# Designing a minibinder against a bacterial MarR-family transcriptional regulator

The target was a bacterial DNA-binding transcriptional regulator of the MarR family.

Target sequence: MHEAVARRAGLSGTDHKYLGFLIEKGQMTAGELSTLTGLTTGAVTGLIDRFEKKNLVKRRFAQDDRRKVIIEPNTEIILSLLVPLYEEFRSKSEELMASFSNEEIKVIETYFSKAIDIMTETTHKLNGKQS

Starting binder sequence: SSNVRFFRILVSLIPFLDEDNAYPMLRIIYYLTLEVKSDIRKSDDEEEKEELKEILRQIISLLEKIGEKFPDEEFVQKIVSMKKNRIENFLASQ

Predicted starting complex, target first:
Amino acid sequence: MHEAVARRAGLSGTDHKYLGFLIEKGQMTAGELSTLTGLTTGAVTGLIDRFEKKNLVKRRFAQDDRRKVIIEPNTEIILSLLVPLYEEFRSKSEELMASFSNEEIKVIETYFSKAIDIMTETTHKLNGKQS
Amino acid sequence: SSNVRFFRILVSLIPFLDEDNAYPMLRIIYYLTLEVKSDIRKSDDEEEKEELKEILRQIISLLEKIGEKFPDEEFVQKIVSMKKNRIENFLASQ
Repeated sequence: MHEAVARRAGLSGTDHKYLGFLIEKGQMTAGELSTLTGLTTGAVTGLIDRFEKKNLVKRRFAQDDRRKVIIEPNTEIILSLLVPLYEEFRSKSEELMASFSNEEIKVIETYFSKAIDIMTETTHKLNGKQS
Repeated sequence: SSNVRFFRILVSLIPFLDEDNAYPMLRIIYYLTLEVKSDIRKSDDEEEKEELKEILRQIISLLEKIGEKFPDEEFVQKIVSMKKNRIENFLASQ
């Protein structure tokens, strides 16, 4: 466990993003991952090789098409890497909100809600409100 | 509770979503959903469980709003639909 945590500390920010795609969508083909990431198929293969070496994913072949490779995430292991980033975001967001009073938050929410309404109404009028 | 307060923070960010930050938001909602499901499983208080289930129902509504904001983003639509189905199945099993 401790050695695995040290190795995970070497993952790039983009690696964390791609691991997020895997656990949130679930299993997917290399082609689907290429589409989601914008990476070439070759780059996706290299990414999957690195993740498999770190035991973050597993490859298997589809039963109906052995040329179709399915990438299965090891969800528990991946979550152990990603949850700390979520906890950091949540902690910072709660601290930011706590720096304002409840009344100040209500004013901010009201201002943006009304500003959005004005922009929406003006846009409809400029577009020649449908008839 | 702290889950309600954090959920309200996420709702406040909806007007500022665009194609670049919709996926990070969906990721954050996923982790919140995992926390709420865990809290439901750990609770032995039926009133508390019902309050937590209501948070999950509100998360479904939040996911629907995100889907409505990005109607032409196929990835967003698929993720929203999948997350809603998983929450609905969880609620049905409770």

All structures and binding effects described here were predicted by computation rather than measured in the laboratory.

## The middle of the binder's second helix

When I28->R was introduced into the starting binder, predicted binding declined. I28 had rested against the target's Y86 and F89, whereas the variant could not be placed with confidence. A charged side chain probably suited this aromatic surface poorly.

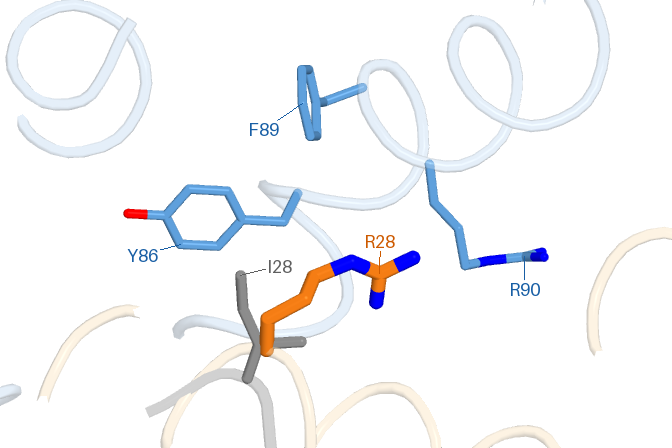
Close-up of I28->R near the target's Y86, F89 and R90, with the old side chain gray, the new one orange and target residues blue. In every panel, a dashed line is a polar contact in that particular model; a bond that most other predictions lack is treated as absent in the text.

The pair I28->S and Y30->A also produced weaker predicted binding. Both shortened large side chains, one facing the target's Y86 and F89, the other its I23 and E24. No reliable pose emerged, and the loss could not be assigned to either substitution alone.

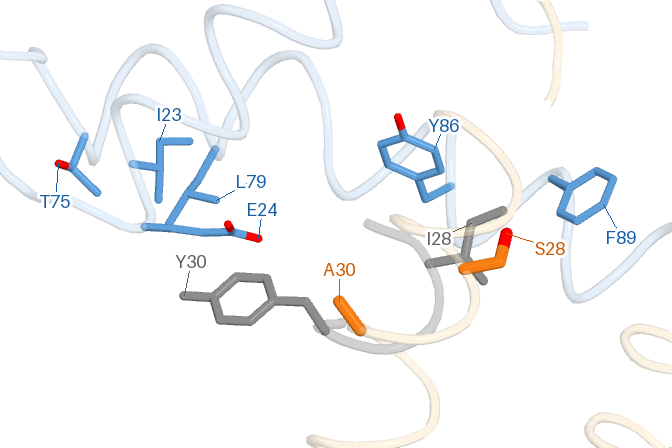
Close-up of I28->S and Y30->A with target residues including I23, E24, Y86 and F89.

## The first helix and the start of the second

With I9->F, the binder's engagement with the target was predicted to be enhanced. Isoleucine had touched the target's S93, E94 and M97; phenylalanine kept S93 and M97 but exchanged E94 for F89. The larger ring plausibly gained by reaching an aromatic partner. This variant became the parent sequence, the design carried forward for comparison.

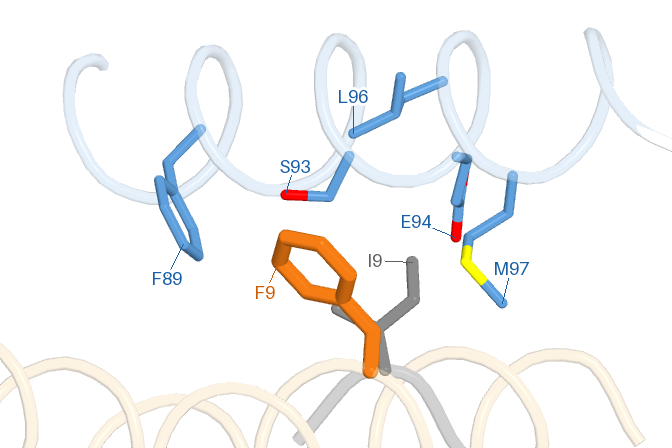
Close-up of I9->F with the target's F89, S93, E94, L96 and M97.

The consequence of P24->I was strengthened binding in the model. Both residues lay against the target's H2, and the binder's Y31 lost contact with target L82, so the contacts did not explain the gain. Removing a proline may have favored the second helix. The substitution was kept.

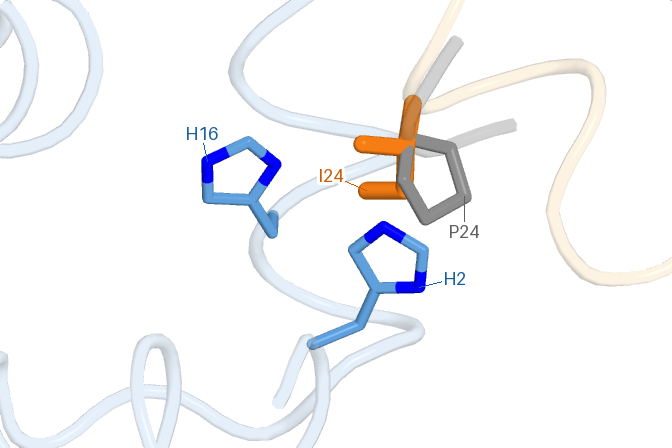
Close-up of P24->I with the target's H2 and H16.

When R27->I was added, predicted binding improved again. Arginine had touched the target's G20 and formed a salt bridge with its E24, while isoleucine settled against its H16 and L82. The binder's F9 also reached target L96, Y30 met target L79, and Y31 hydrogen-bonded to the L79 backbone. Closer nonpolar packing apparently outweighed the salt bridge, and I27 joined the parent sequence.

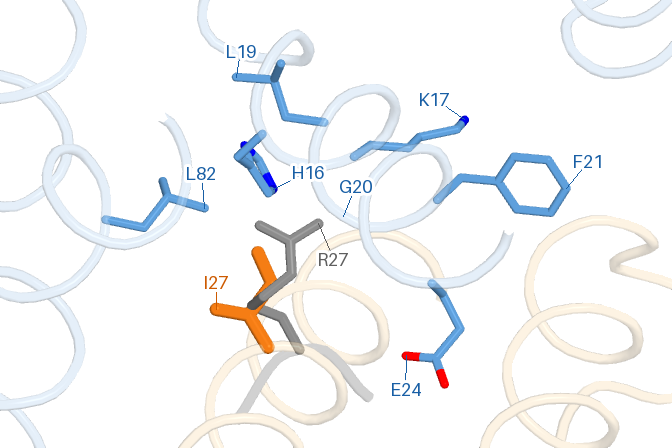
Close-up of R27->I with target residues including H16, G20, E24 and L82.

What R8->V produced was weaker predicted binding. Valine still touched the target's E109 but could not preserve arginine's salt bridge to it. The binder's R5 and F9 also lost interactions with target M97, as did P15 with target I116, suggesting that the charge pair helped seat the first helix.

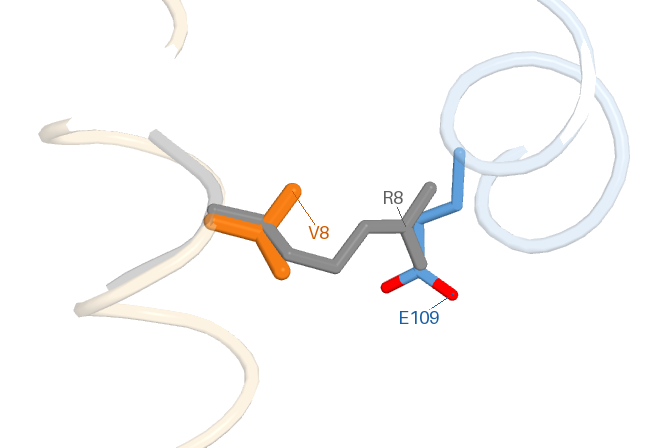
Close-up of R8->V with the target's E109, the old binder laid onto the new pose.

If the binder took on F6->M, its engagement was expected to be impaired. Phenylalanine had contacted the target's Y86, F89, R90 and S93, and methionine retained only R90 and S93. The binder's I27 also left target L82. A flexible chain seemed a poor replacement for a ring among aromatic neighbors.

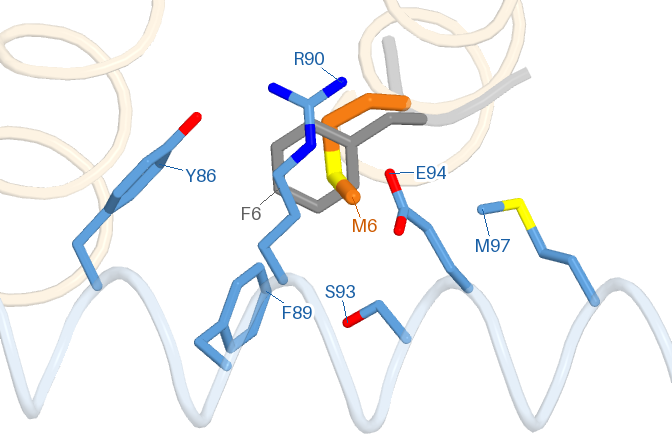
Close-up of F6->M with target residues including Y86, F89, R90 and S93.

## The target surface from K17 to T37

The predicted consequence of I79->R, in the binder's fourth helix, was weakened binding. Arginine maintained isoleucine's contact with the target's F21 and added a salt bridge to its E24. However, the binder's I27 parted from target H16 and L82, and F9 from target L96. The new charge pair apparently did not repay the lost packing.

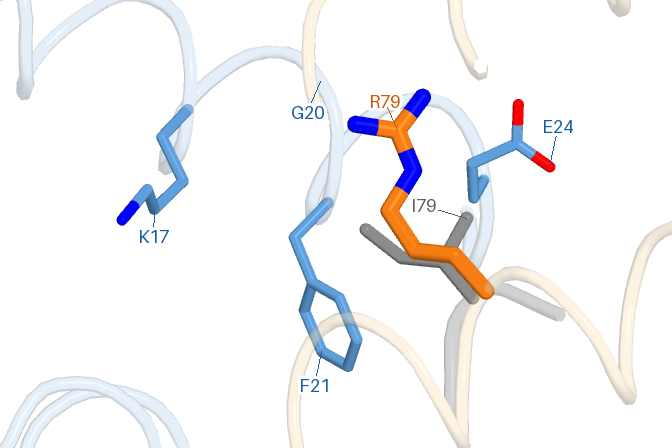
Close-up of I79->R with the target's K17, G20, F21 and E24.

When D20->L was introduced into the parent sequence, modelled binding declined. Aspartate had only grazed the target's H16, whereas leucine lay against its K17, and the binder's F9 lost target L96. These changes offered no clear explanation, although an acidic residue may have better suited the neighboring lysine.

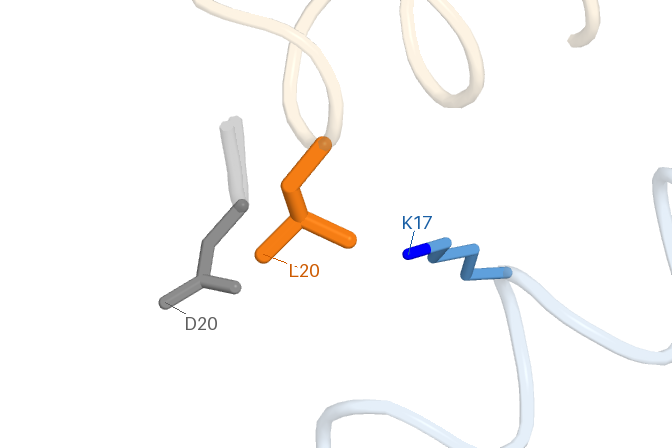
Close-up of D20->L with the target's K17.

F75->D likewise yielded weaker predicted binding. The ring had nestled among the target's K17, Y18, F21, L36 and T37, while aspartate offered only a salt bridge to K17. Packing by the binder's F9, I27 and Y30 also diminished. This pocket appeared to need nonpolar bulk more than complementary charge.

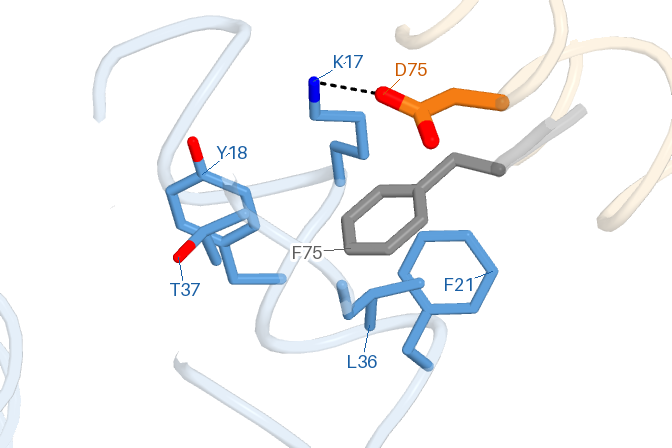
Close-up of F75->D with the target's K17, Y18, F21, L36 and T37.

## The target surface around Y86

With F6->K, engagement was predicted to be impaired. Lysine gave up the ring's packing, scarcely reached the target's Y86, and the binder shifted. Its F9 and L10 moved onto Y86, but N3, R5 and R8 lost their polar links to target R90, M97 and E109, respectively. As with methionine, the result suggested that F6 anchored the first helix through its ring.

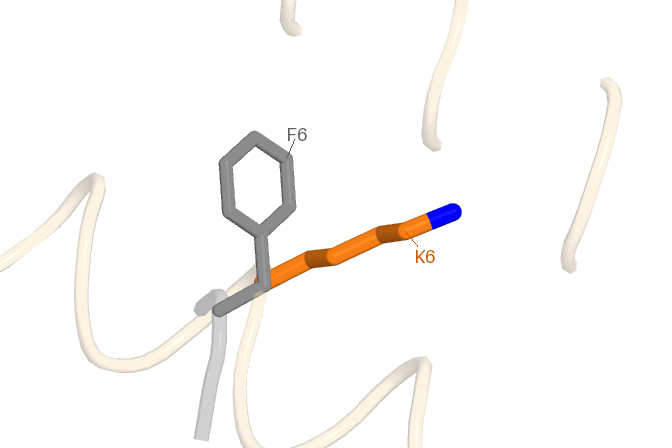
Close-up of F6->K, the old binder laid onto the new pose, with no target residue near enough to be drawn.

The consequence of combining R5->Q and I28->W was weakened binding in the model. R5 had hydrogen-bonded to the target's N102 and M97 backbone, whereas glutamine merely brushed these residues. Tryptophan kept isoleucine's contacts with target Y86 and F89 and added L85. The binder's S2 and R8 gained interactions, while F9, I27 and F75 lost some. Either the missing hydrogen bonds or the bulkier ring could have been responsible.

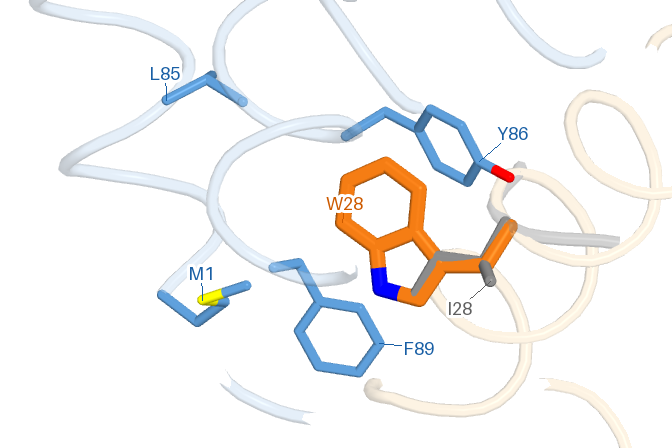
Close-up of I28->W with the target's M1, L85, Y86 and F89.

When Y31->F and K53->L were introduced together, predicted binding improved. F31 preserved tyrosine's packing against the target's L79, L82, V83 and Y86 without its hydrogen bonds to the L79 and V83 backbone. Position 53, in the third helix, had no persistent target contact before or after. Elsewhere, the binder's K78 bonded to the backbone of target T35 and R86 met target E24, while Y30, I79 and K83 lost interactions. A wholly nonpolar ring may have suited this hydrophobic patch, but neither substitution was tested alone. Both entered the parent sequence.

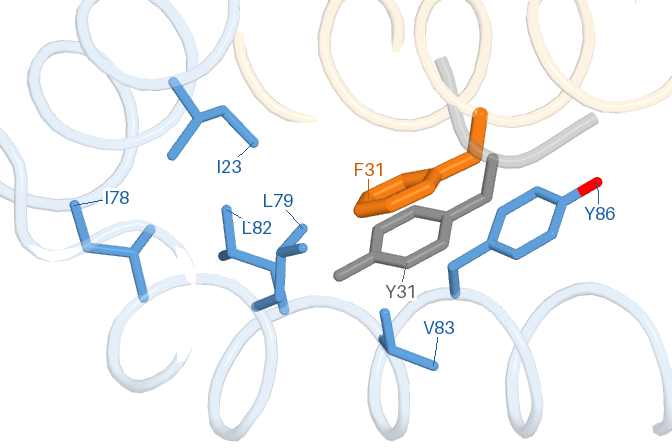
Close-up of Y31->F with target residues including L79, L82, V83 and Y86.

## Positions facing the target's R90 and K17

What N3->D and K65->T produced was essentially unaltered predicted binding. Aspartate replaced asparagine's hydrogen bond to the target's R90 with a salt bridge, and the backbone of binder S2 also bonded to R90. Position 65 made no lasting target contact in either form. Exchanging one exposed polar interaction for another perhaps mattered little, and the parent sequence was retained.

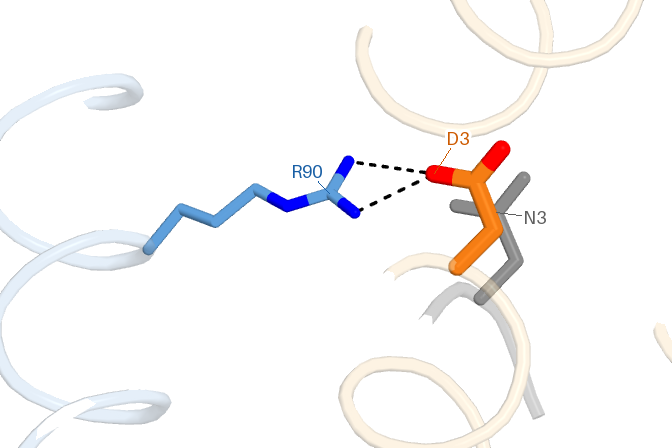
Close-up of N3->D with the target's R90.

If the binder took on Y23->H and E74->P, its engagement was expected to be roughly preserved. Histidine leaned on the target's K17 as tyrosine had, suggesting that either ring could serve, and neither residue at position 74 consistently touched the target. The binder's S2 gained a hydrogen bond to target R90, while K78 lost its bond to target T35. The pair was not adopted.

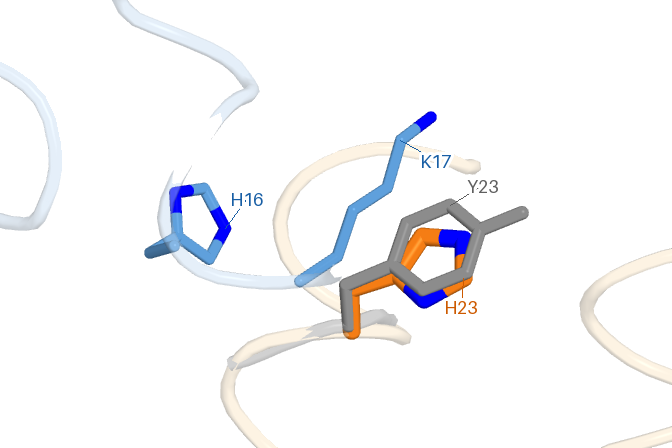
Close-up of Y23->H with the target's H16 and K17.

The predicted consequence of L32->V was little change in binding. Leucine had been in marginal contact with the target's Y86 and R90, and valine sat more firmly against Y86. The position seemed to tolerate either aliphatic residue, and the parent sequence stood.

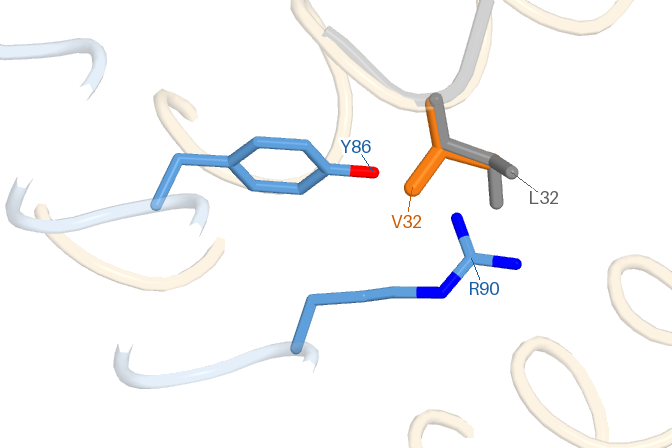
Close-up of L32->V with the target's Y86 and R90.

## The resulting interface

The best design carried I9->F, P24->I, R27->I, Y31->F and K53->L. It was predicted to bind far better than the starting binder, with a confidently modelled interface.

Final binder sequence: SSNVRFFRFLVSLIPFLDEDNAYIMLIIIYFLTLEVKSDIRKSDDEEEKEELLEILRQIISLLEKIGEKFPDEEFVQKIVSMKKNRIENFLASQ

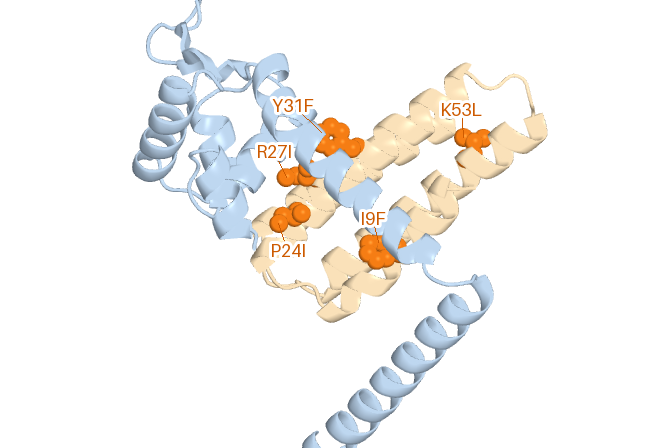
The final complex, with the target pale blue, the binder pale orange and side chains that differ from the start shown as orange spheres.

The predictions favored a largely nonpolar interface centered on the target's Y86 and F89, covered by aromatic binder residues at 6, 9 and 31 and isoleucine at 28. They also favored isoleucine at binder positions 24 and 27, near target H2 and H16, and phenylalanine at 75, in the pocket lined by target Y18, F21 and L36. Around this core, the preferred design kept R8 paired with target E109, R5 bonded to the M97 backbone, and an acidic D20. Binder positions 3, 23 and 32 appeared tolerant of conservative changes.

The predictions disfavored giving up the ring at binder position 6, shortening 28 and 30 together, and placing charge at 6, 28, 75 or 79. At 75 and 79, even a new salt bridge did not compensate for the nonpolar packing that was lost.